Student: Which surface of the target does this minibinder cover?

Tutor: It covers an exposed strand, the neighbouring helix and nearby loops of an Asgard group protein, the transcription regulator AsnC/Lrp ligand binding domain-containing protein. All structures and binding outcomes here come from computation, not experiment.

Student: The target sequence is: MITAFVSLSVAPGSDEDIVKKVINDSIVSEAWLTTGEFDVLLILVAHDAEQVNDYVSKNLRELEDVIRIVVTFGLESIRRVS

The starting binder is: SNDDEEEAILAEIRTILEGSIKAGVDVIILLPSSSGVSEDAIREVLAPFDGQIVEIDGKLYRIQLEFEVDERGIYTIRMTLVRIQ

The two are predicted to dock like this:
Amino acid sequence: MITAFVSLSVAPGSDEDIVKKVINDSIVSEAWLTTGEFDVLLILVAHDAEQVNDYVSKNLRELEDVIRIVVTFGLESIRRVS
Amino acid sequence: SNDDEEEAILAEIRTILEGSIKAGVDVIILLPSSSGVSEDAIREVLAPFDGQIVEIDGKLYRIQLEFEVDERGIYTIRMTLVRIQ
């Protein structure tokens, strides 16, 4: 399993509707309304990067109100050791 | 061995870049420099992609790759698909 962070820039006023469209998809672990450069942050949990990219291209890129998508992958986690 | 671990990470980077191009999405890959993967090895993986033109769903894009290391020792690989006519 991998975790990916998908940042969405969306049309004004569409952020809640976009979250409602995707929040129940099994790959979507969390969805956040954000401020700054992006409007929505999705946290995806998937088997591999191919599953992430397939989901994004078929389910997010096709949404009319989604303007920009950036997918972030972390290849190694750093954990605080105590 | 450490060489096997480096090769696996480089292969994963290549796989992510290829898959993201096919999917038509921008991607960021983060990797701590403590992983042991050399900057030169990363640049060798990136070089064949940078500046190439690809067609995705009938539209043309130029691949723009950026690679940097920050003060915390985090490698950041950013691939942007820049629409050209």

How do they meet?

Tutor: Binder D26, I28 and L30 form backbone hydrogen bonds with target V71, F73 and L75, while the binder's first helix rests against target N53, F73 and L75. This design is our first baseline.

Student: What comes of E to L at position 12, I to F at position 28 and L to V at position 31?

Tutor: Predicted binding is much weaker. Binder L12 and F28 keep the old contacts, while V31 shifts from target E76 to L75. That hardly explains so large a loss.

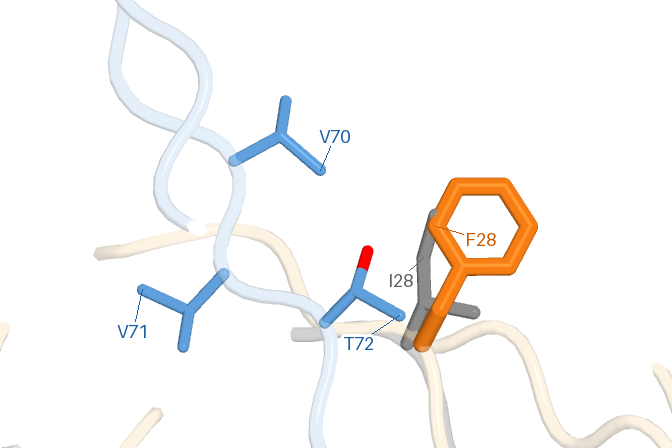
I to F at position 28 beside target V70, V71 and T72, with the old side chain gray, the new one orange and target residues blue. Throughout, dashed lines are the polar contacts of just the one model drawn; the discussion ignores those that don't recur across predictions.

Student: And D to R at position 26, I to M at position 29 and L to F at position 31?

Tutor: That trial comes out far behind in the prediction. The original residues line target V70, V71, L75 and E76, but the mutant cannot be placed reliably, so the cause stays open.

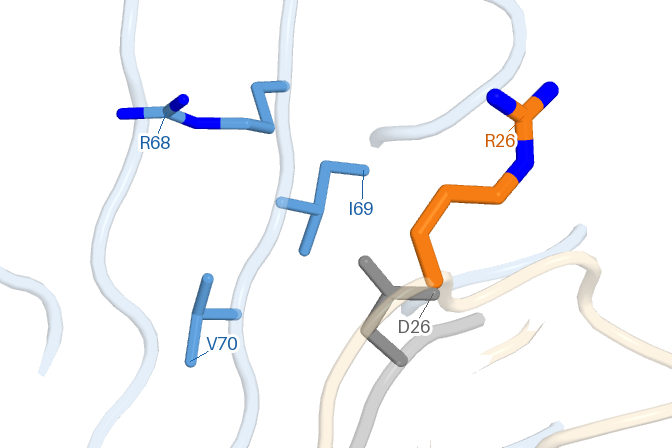
D to R at position 26, near target R68, I69 and V70.

Student: What about E to A at position 12, I to G at position 16 and V to Y at position 25?

Tutor: It underperforms in silico. In the binder's loop, Y25 gains a hydrogen bond to target N53 and packing against V56, I69 and V71, but G16 only grazes target F73. Glycine may leave a gap and loosen the helix.

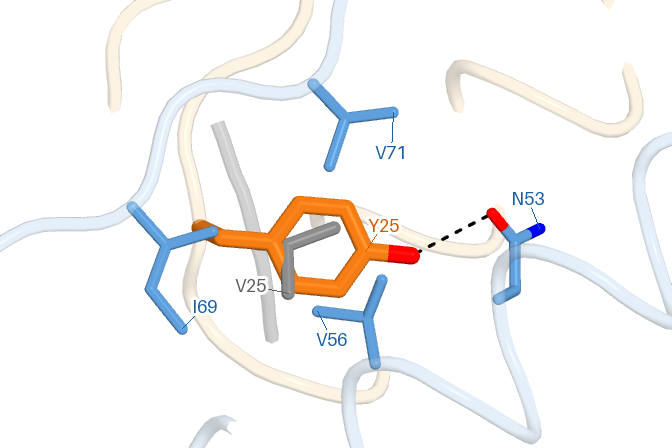
V to Y at position 25, with target N53, V56, I69 and V71.

Student: And I to L at position 16 alone?

Tutor: Predicted binding is about the same, so the baseline stays. Leucine still covers target F73 and also reaches L75, suggesting that either large aliphatic side chain fits.

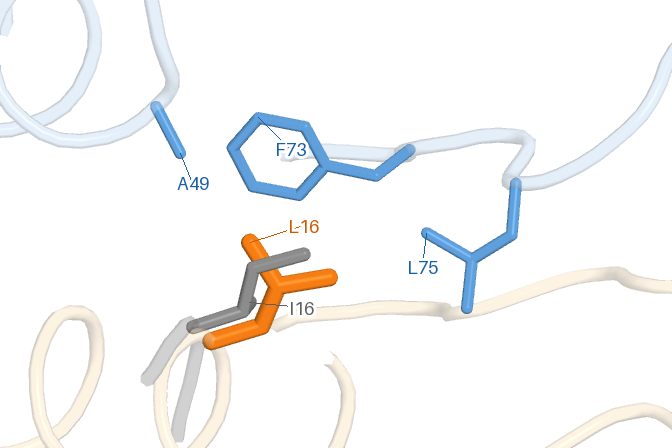
I to L at position 16, with target A49, F73 and L75.

Student: How about V to E at position 25 with I to K at position 29?

Tutor: The pair comes out behind in the prediction. Binder E25 lies against target V56 and V71, but positions 12, 13 and 29 all lose their packing on target L75. Charges probably suit these nonpolar patches poorly.

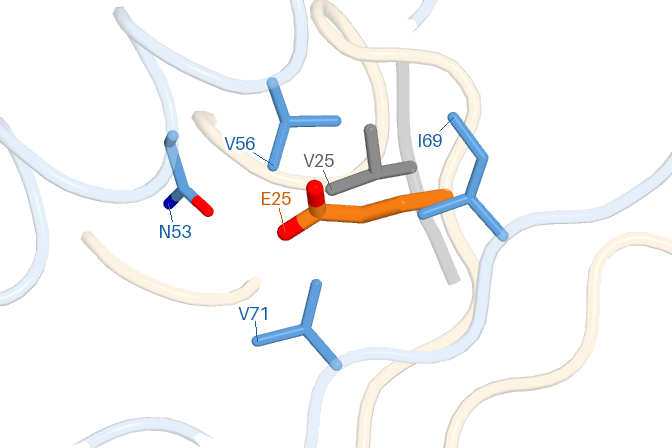
V to E at position 25, with target N53, V56, I69 and V71.

Student: What does L to R at position 31 do?

Tutor: It weakens predicted binding. This strand residue moves from target E76 to L75 and forms no salt bridge, so an opposite charge nearby is no guarantee of pairing.

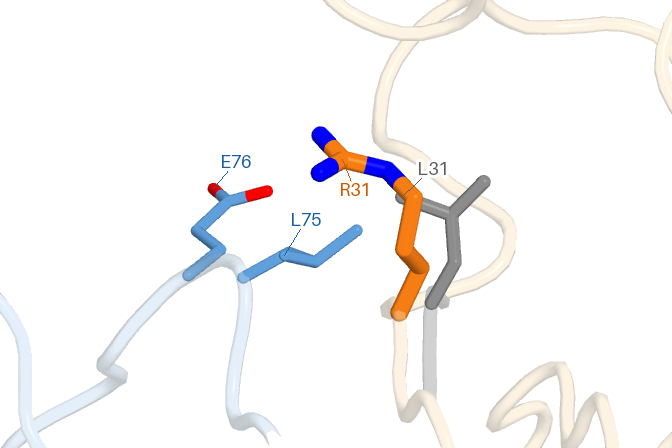
L to R at position 31, beside target L75 and E76.

Student: And E to R at position 12 with D to S at position 26?

Tutor: They underperform badly in silico. Binder R12 nearly loses target L75, and S26 keeps the backbone bond to target V71 but stops packing against V70. Either loss could matter.

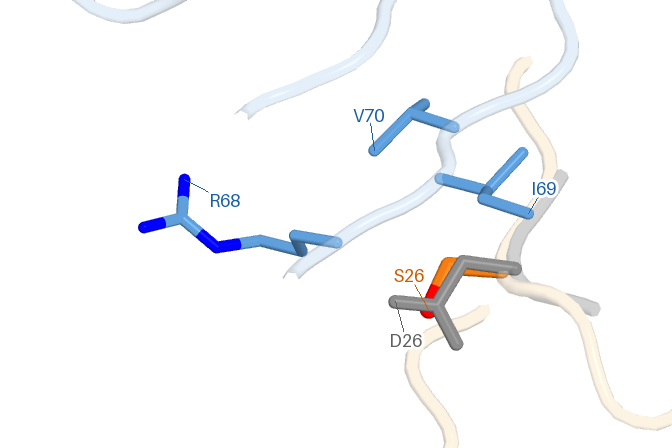
D to S at position 26, near target R68, I69 and V70.

Student: What about E to R at position 5 with V to I at position 25?

Tutor: This design outperforms the baseline in silico and replaces it. Binder position 5, previously without a steady partner, forms a salt bridge from the helix to target E76. Binder I25 settles against target N53, V56 and V71, which valine only brushes. Either gain may outweigh the lost salt bridge between binder D57 and target R61.

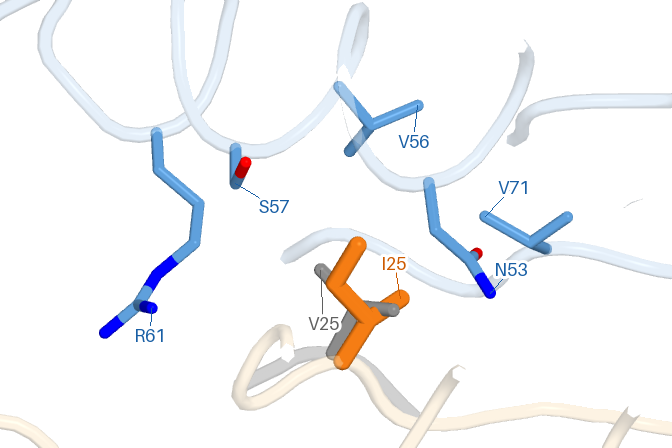
V to I at position 25, with target N53, V56, S57, R61 and V71.

Student: And I to R at position 13 with D to L at position 57?

Tutor: Predicted binding is far weaker, and no trustworthy arrangement emerges. In the baseline, binder I13 presses on target L75, while D57 hardly reaches target R61. Putting a charge against that leucine is a plausible cause, though it is not isolated.

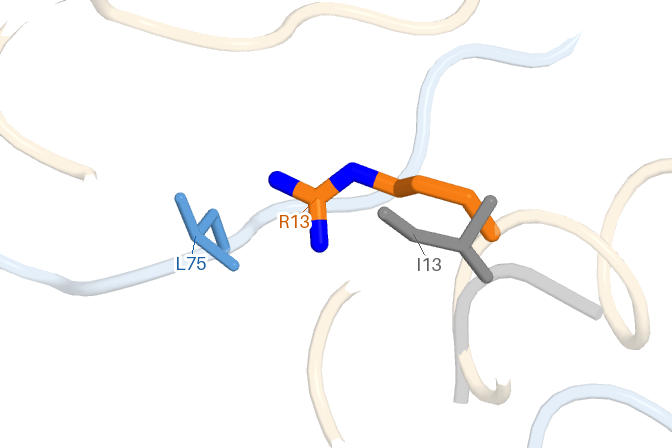
I to R at position 13, beside target L75.

Student: What happens with R to K at position 5?

Tutor: The prediction is roughly level, and R5 stays. Lysine makes the same salt bridge to target E76, so either positive side chain seems to serve.

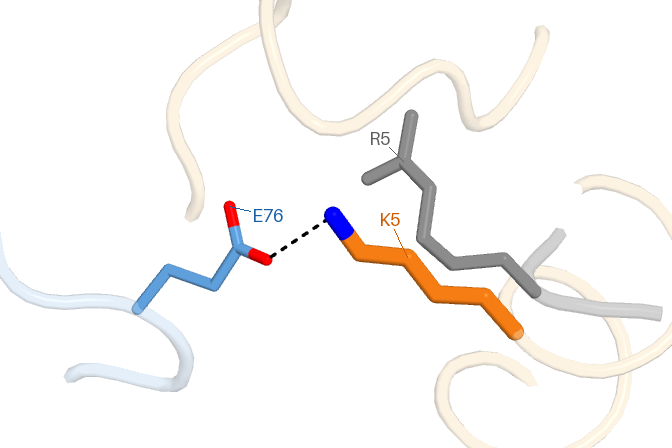
R to K at position 5, beside target E76.

Student: And S to F at position 20?

Tutor: It comes out ahead in the prediction and joins the baseline. This helix position trades a hydrogen bond with target N53 for packing against N53, V71 and F73, while the backbone of binder G19 now bonds to N53. The ring probably fills space between the target's helix and strand.

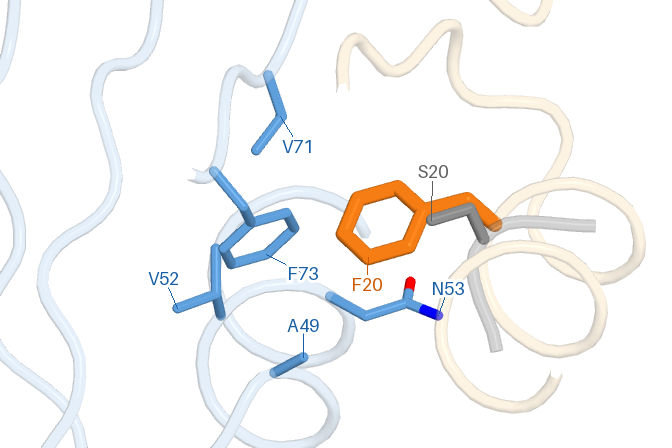
S to F at position 20, with target A49, V52, N53, V71 and F73.

Student: How do I to V at position 16 and V to I at position 27 fare?

Tutor: They underperform in silico. Binder V16 keeps target F73 but loses A49, and I27 only skims target V71, where valine packs against both V71 and F73. The salt bridge from binder R5 also disappears. Shape apparently matters even among similar hydrophobic residues.

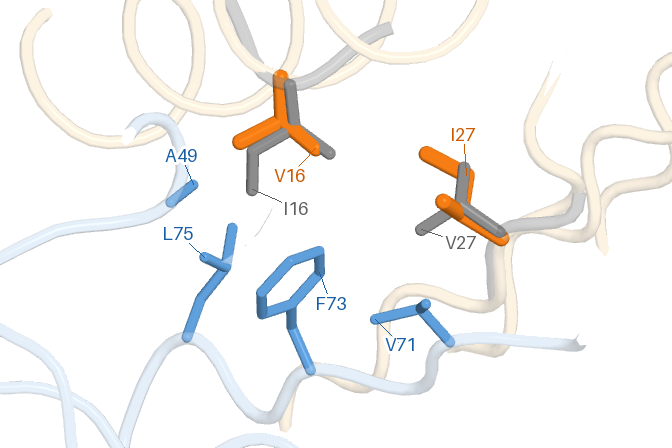
I to V at position 16 and V to I at position 27, with target A49, V71, F73 and L75.

Student: What about P to K at position 32?

Tutor: Predicted binding is weaker. Lysine keeps contact with target I78 and swaps packing on E76 for a backbone hydrogen bond. Proline's rigidity may help hold this part of the binder's strand in place.

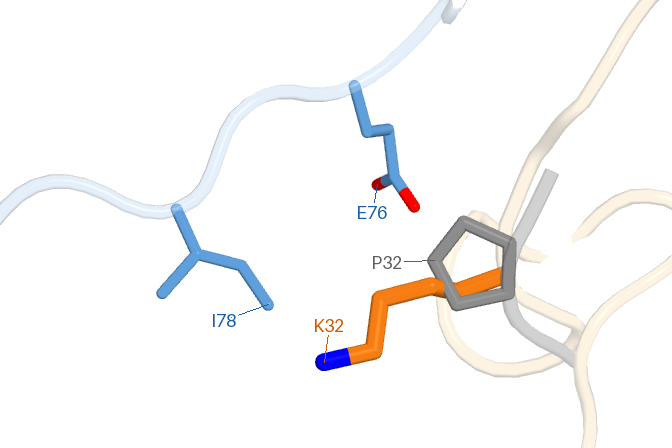
P to K at position 32, beside target E76 and I78.

Student: And G to L at position 19, A to S at position 23 and P to D at position 48?

Tutor: Predicted binding is stronger, and all three mutations enter the baseline. Binder L19 replaces glycine's backbone bond with packing across target A49, E50 and N53. Binder S23 adds a hydrogen bond to target N53 and keeps the backbone bond to R61. Binder D48, in the second helix, has no lasting target contact. Fuller coverage of the target's helix is a likely reason, but no single mutation can take the credit.

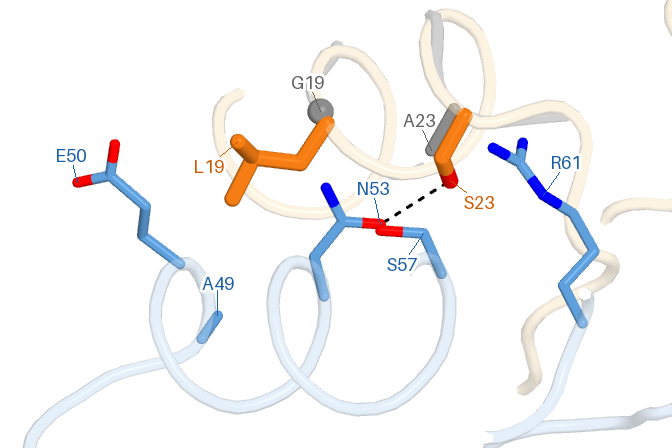
A to S at position 23 and G to L at position 19, with target A49, E50, N53, S57 and R61.

Student: What follows from L to T at position 19 with I to Y at position 25?

Tutor: The design falls far behind in the prediction. Binder T19 loses target A49, and Y25 turns from target S57 and R61 toward I69 and V71. Both hydrogen bond to target N53, while binder S23 stops doing so. The new bonds seem a poor exchange for the old fit.

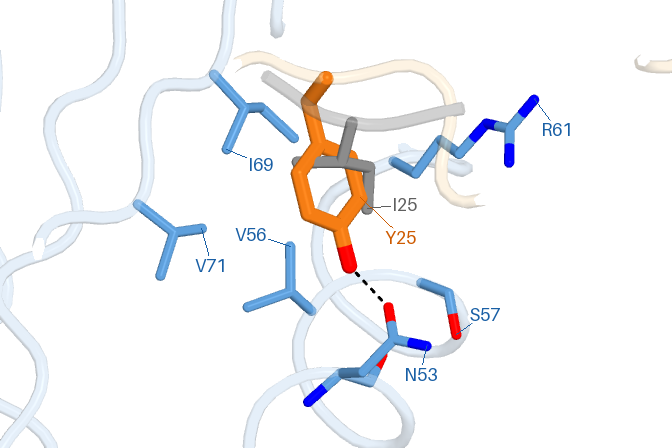
I to Y at position 25, with target N53, V56, S57, R61, I69 and V71.

Student: And I to L at position 25, I to M at position 28 and L to V at position 30?

Tutor: This trial underperforms in silico. Binder M28 keeps the same partners, but L25 loses target S57, V30 loses target T72, and D26 loses its backbone bond to target V71. The strand pairing may be fraying.

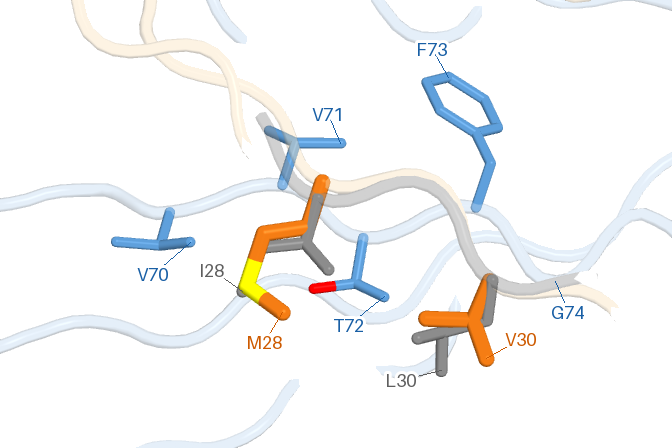
I to M at position 28 and L to V at position 30, with target V70 through G74.

Student: What about I to N at position 25, I to L at position 28 and L to V at position 30?

Tutor: Predicted binding is much weaker. Binder N25 hydrogen bonds to target N53, S57 and R61 but no longer packs on V56. Binder L28 keeps its partners, while V30 and D26 suffer the same losses as before. Polar bonds may not repay the lost packing, though the mutations cannot be separated.

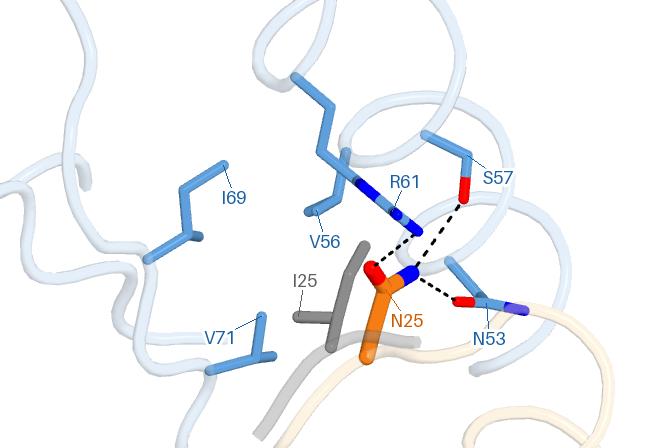
I to N at position 25, with target N53, V56, S57, R61, I69 and V71.

Student: Which design is best overall?

Tutor: The one carrying R5, L19, F20, S23, I25 and D48. Its interface is confidently modelled, and its predicted binding is far stronger than that of the starting design.

Its sequence is: SNDDREEAILAEIRTILELFIKSGIDVIILLPSSSGVSEDAIREVLADFDGQIVEIDGKLYRIQLEFEVDERGIYTIRMTLVRIQ

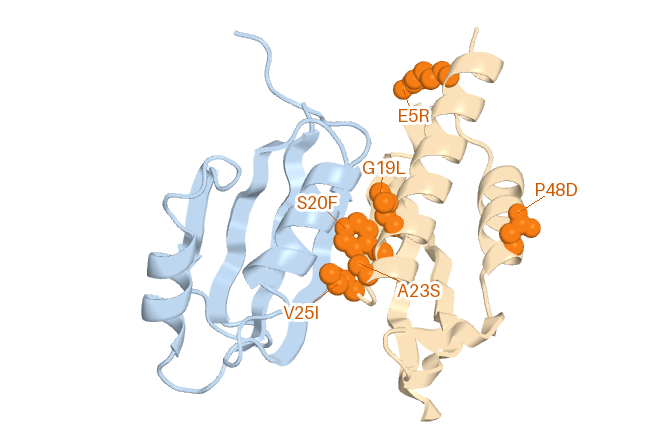
The whole final complex, with the target pale blue, the binder pale orange and side chains that differ from the start as orange spheres.

Student: So what does this target want from a binder?

Tutor: The predictions favor backbone pairing from binder positions 26, 28 and 30 to target V71, F73 and L75, with hydrophobic side chains from 27 through 31 and proline at 32. On the binder's helix, they favor isoleucine at 13, isoleucine or leucine at 16, and phenylalanine at 20, the one gain traced to a single mutation. Combined mutations support a positive charge at 5 facing target E76, leucine at 19 and serine at 23 around target N53, and isoleucine at 25 against target V56.

They disfavor arginine at 31 and lysine at 32, along with combinations that shrink 16, 19 or 30, put charges at 13 or 29, replace D26, or give 25 a polar or aromatic side chain. On this surface, extra hydrogen bonds generally fail to improve predicted binding when close packing is lost along the way.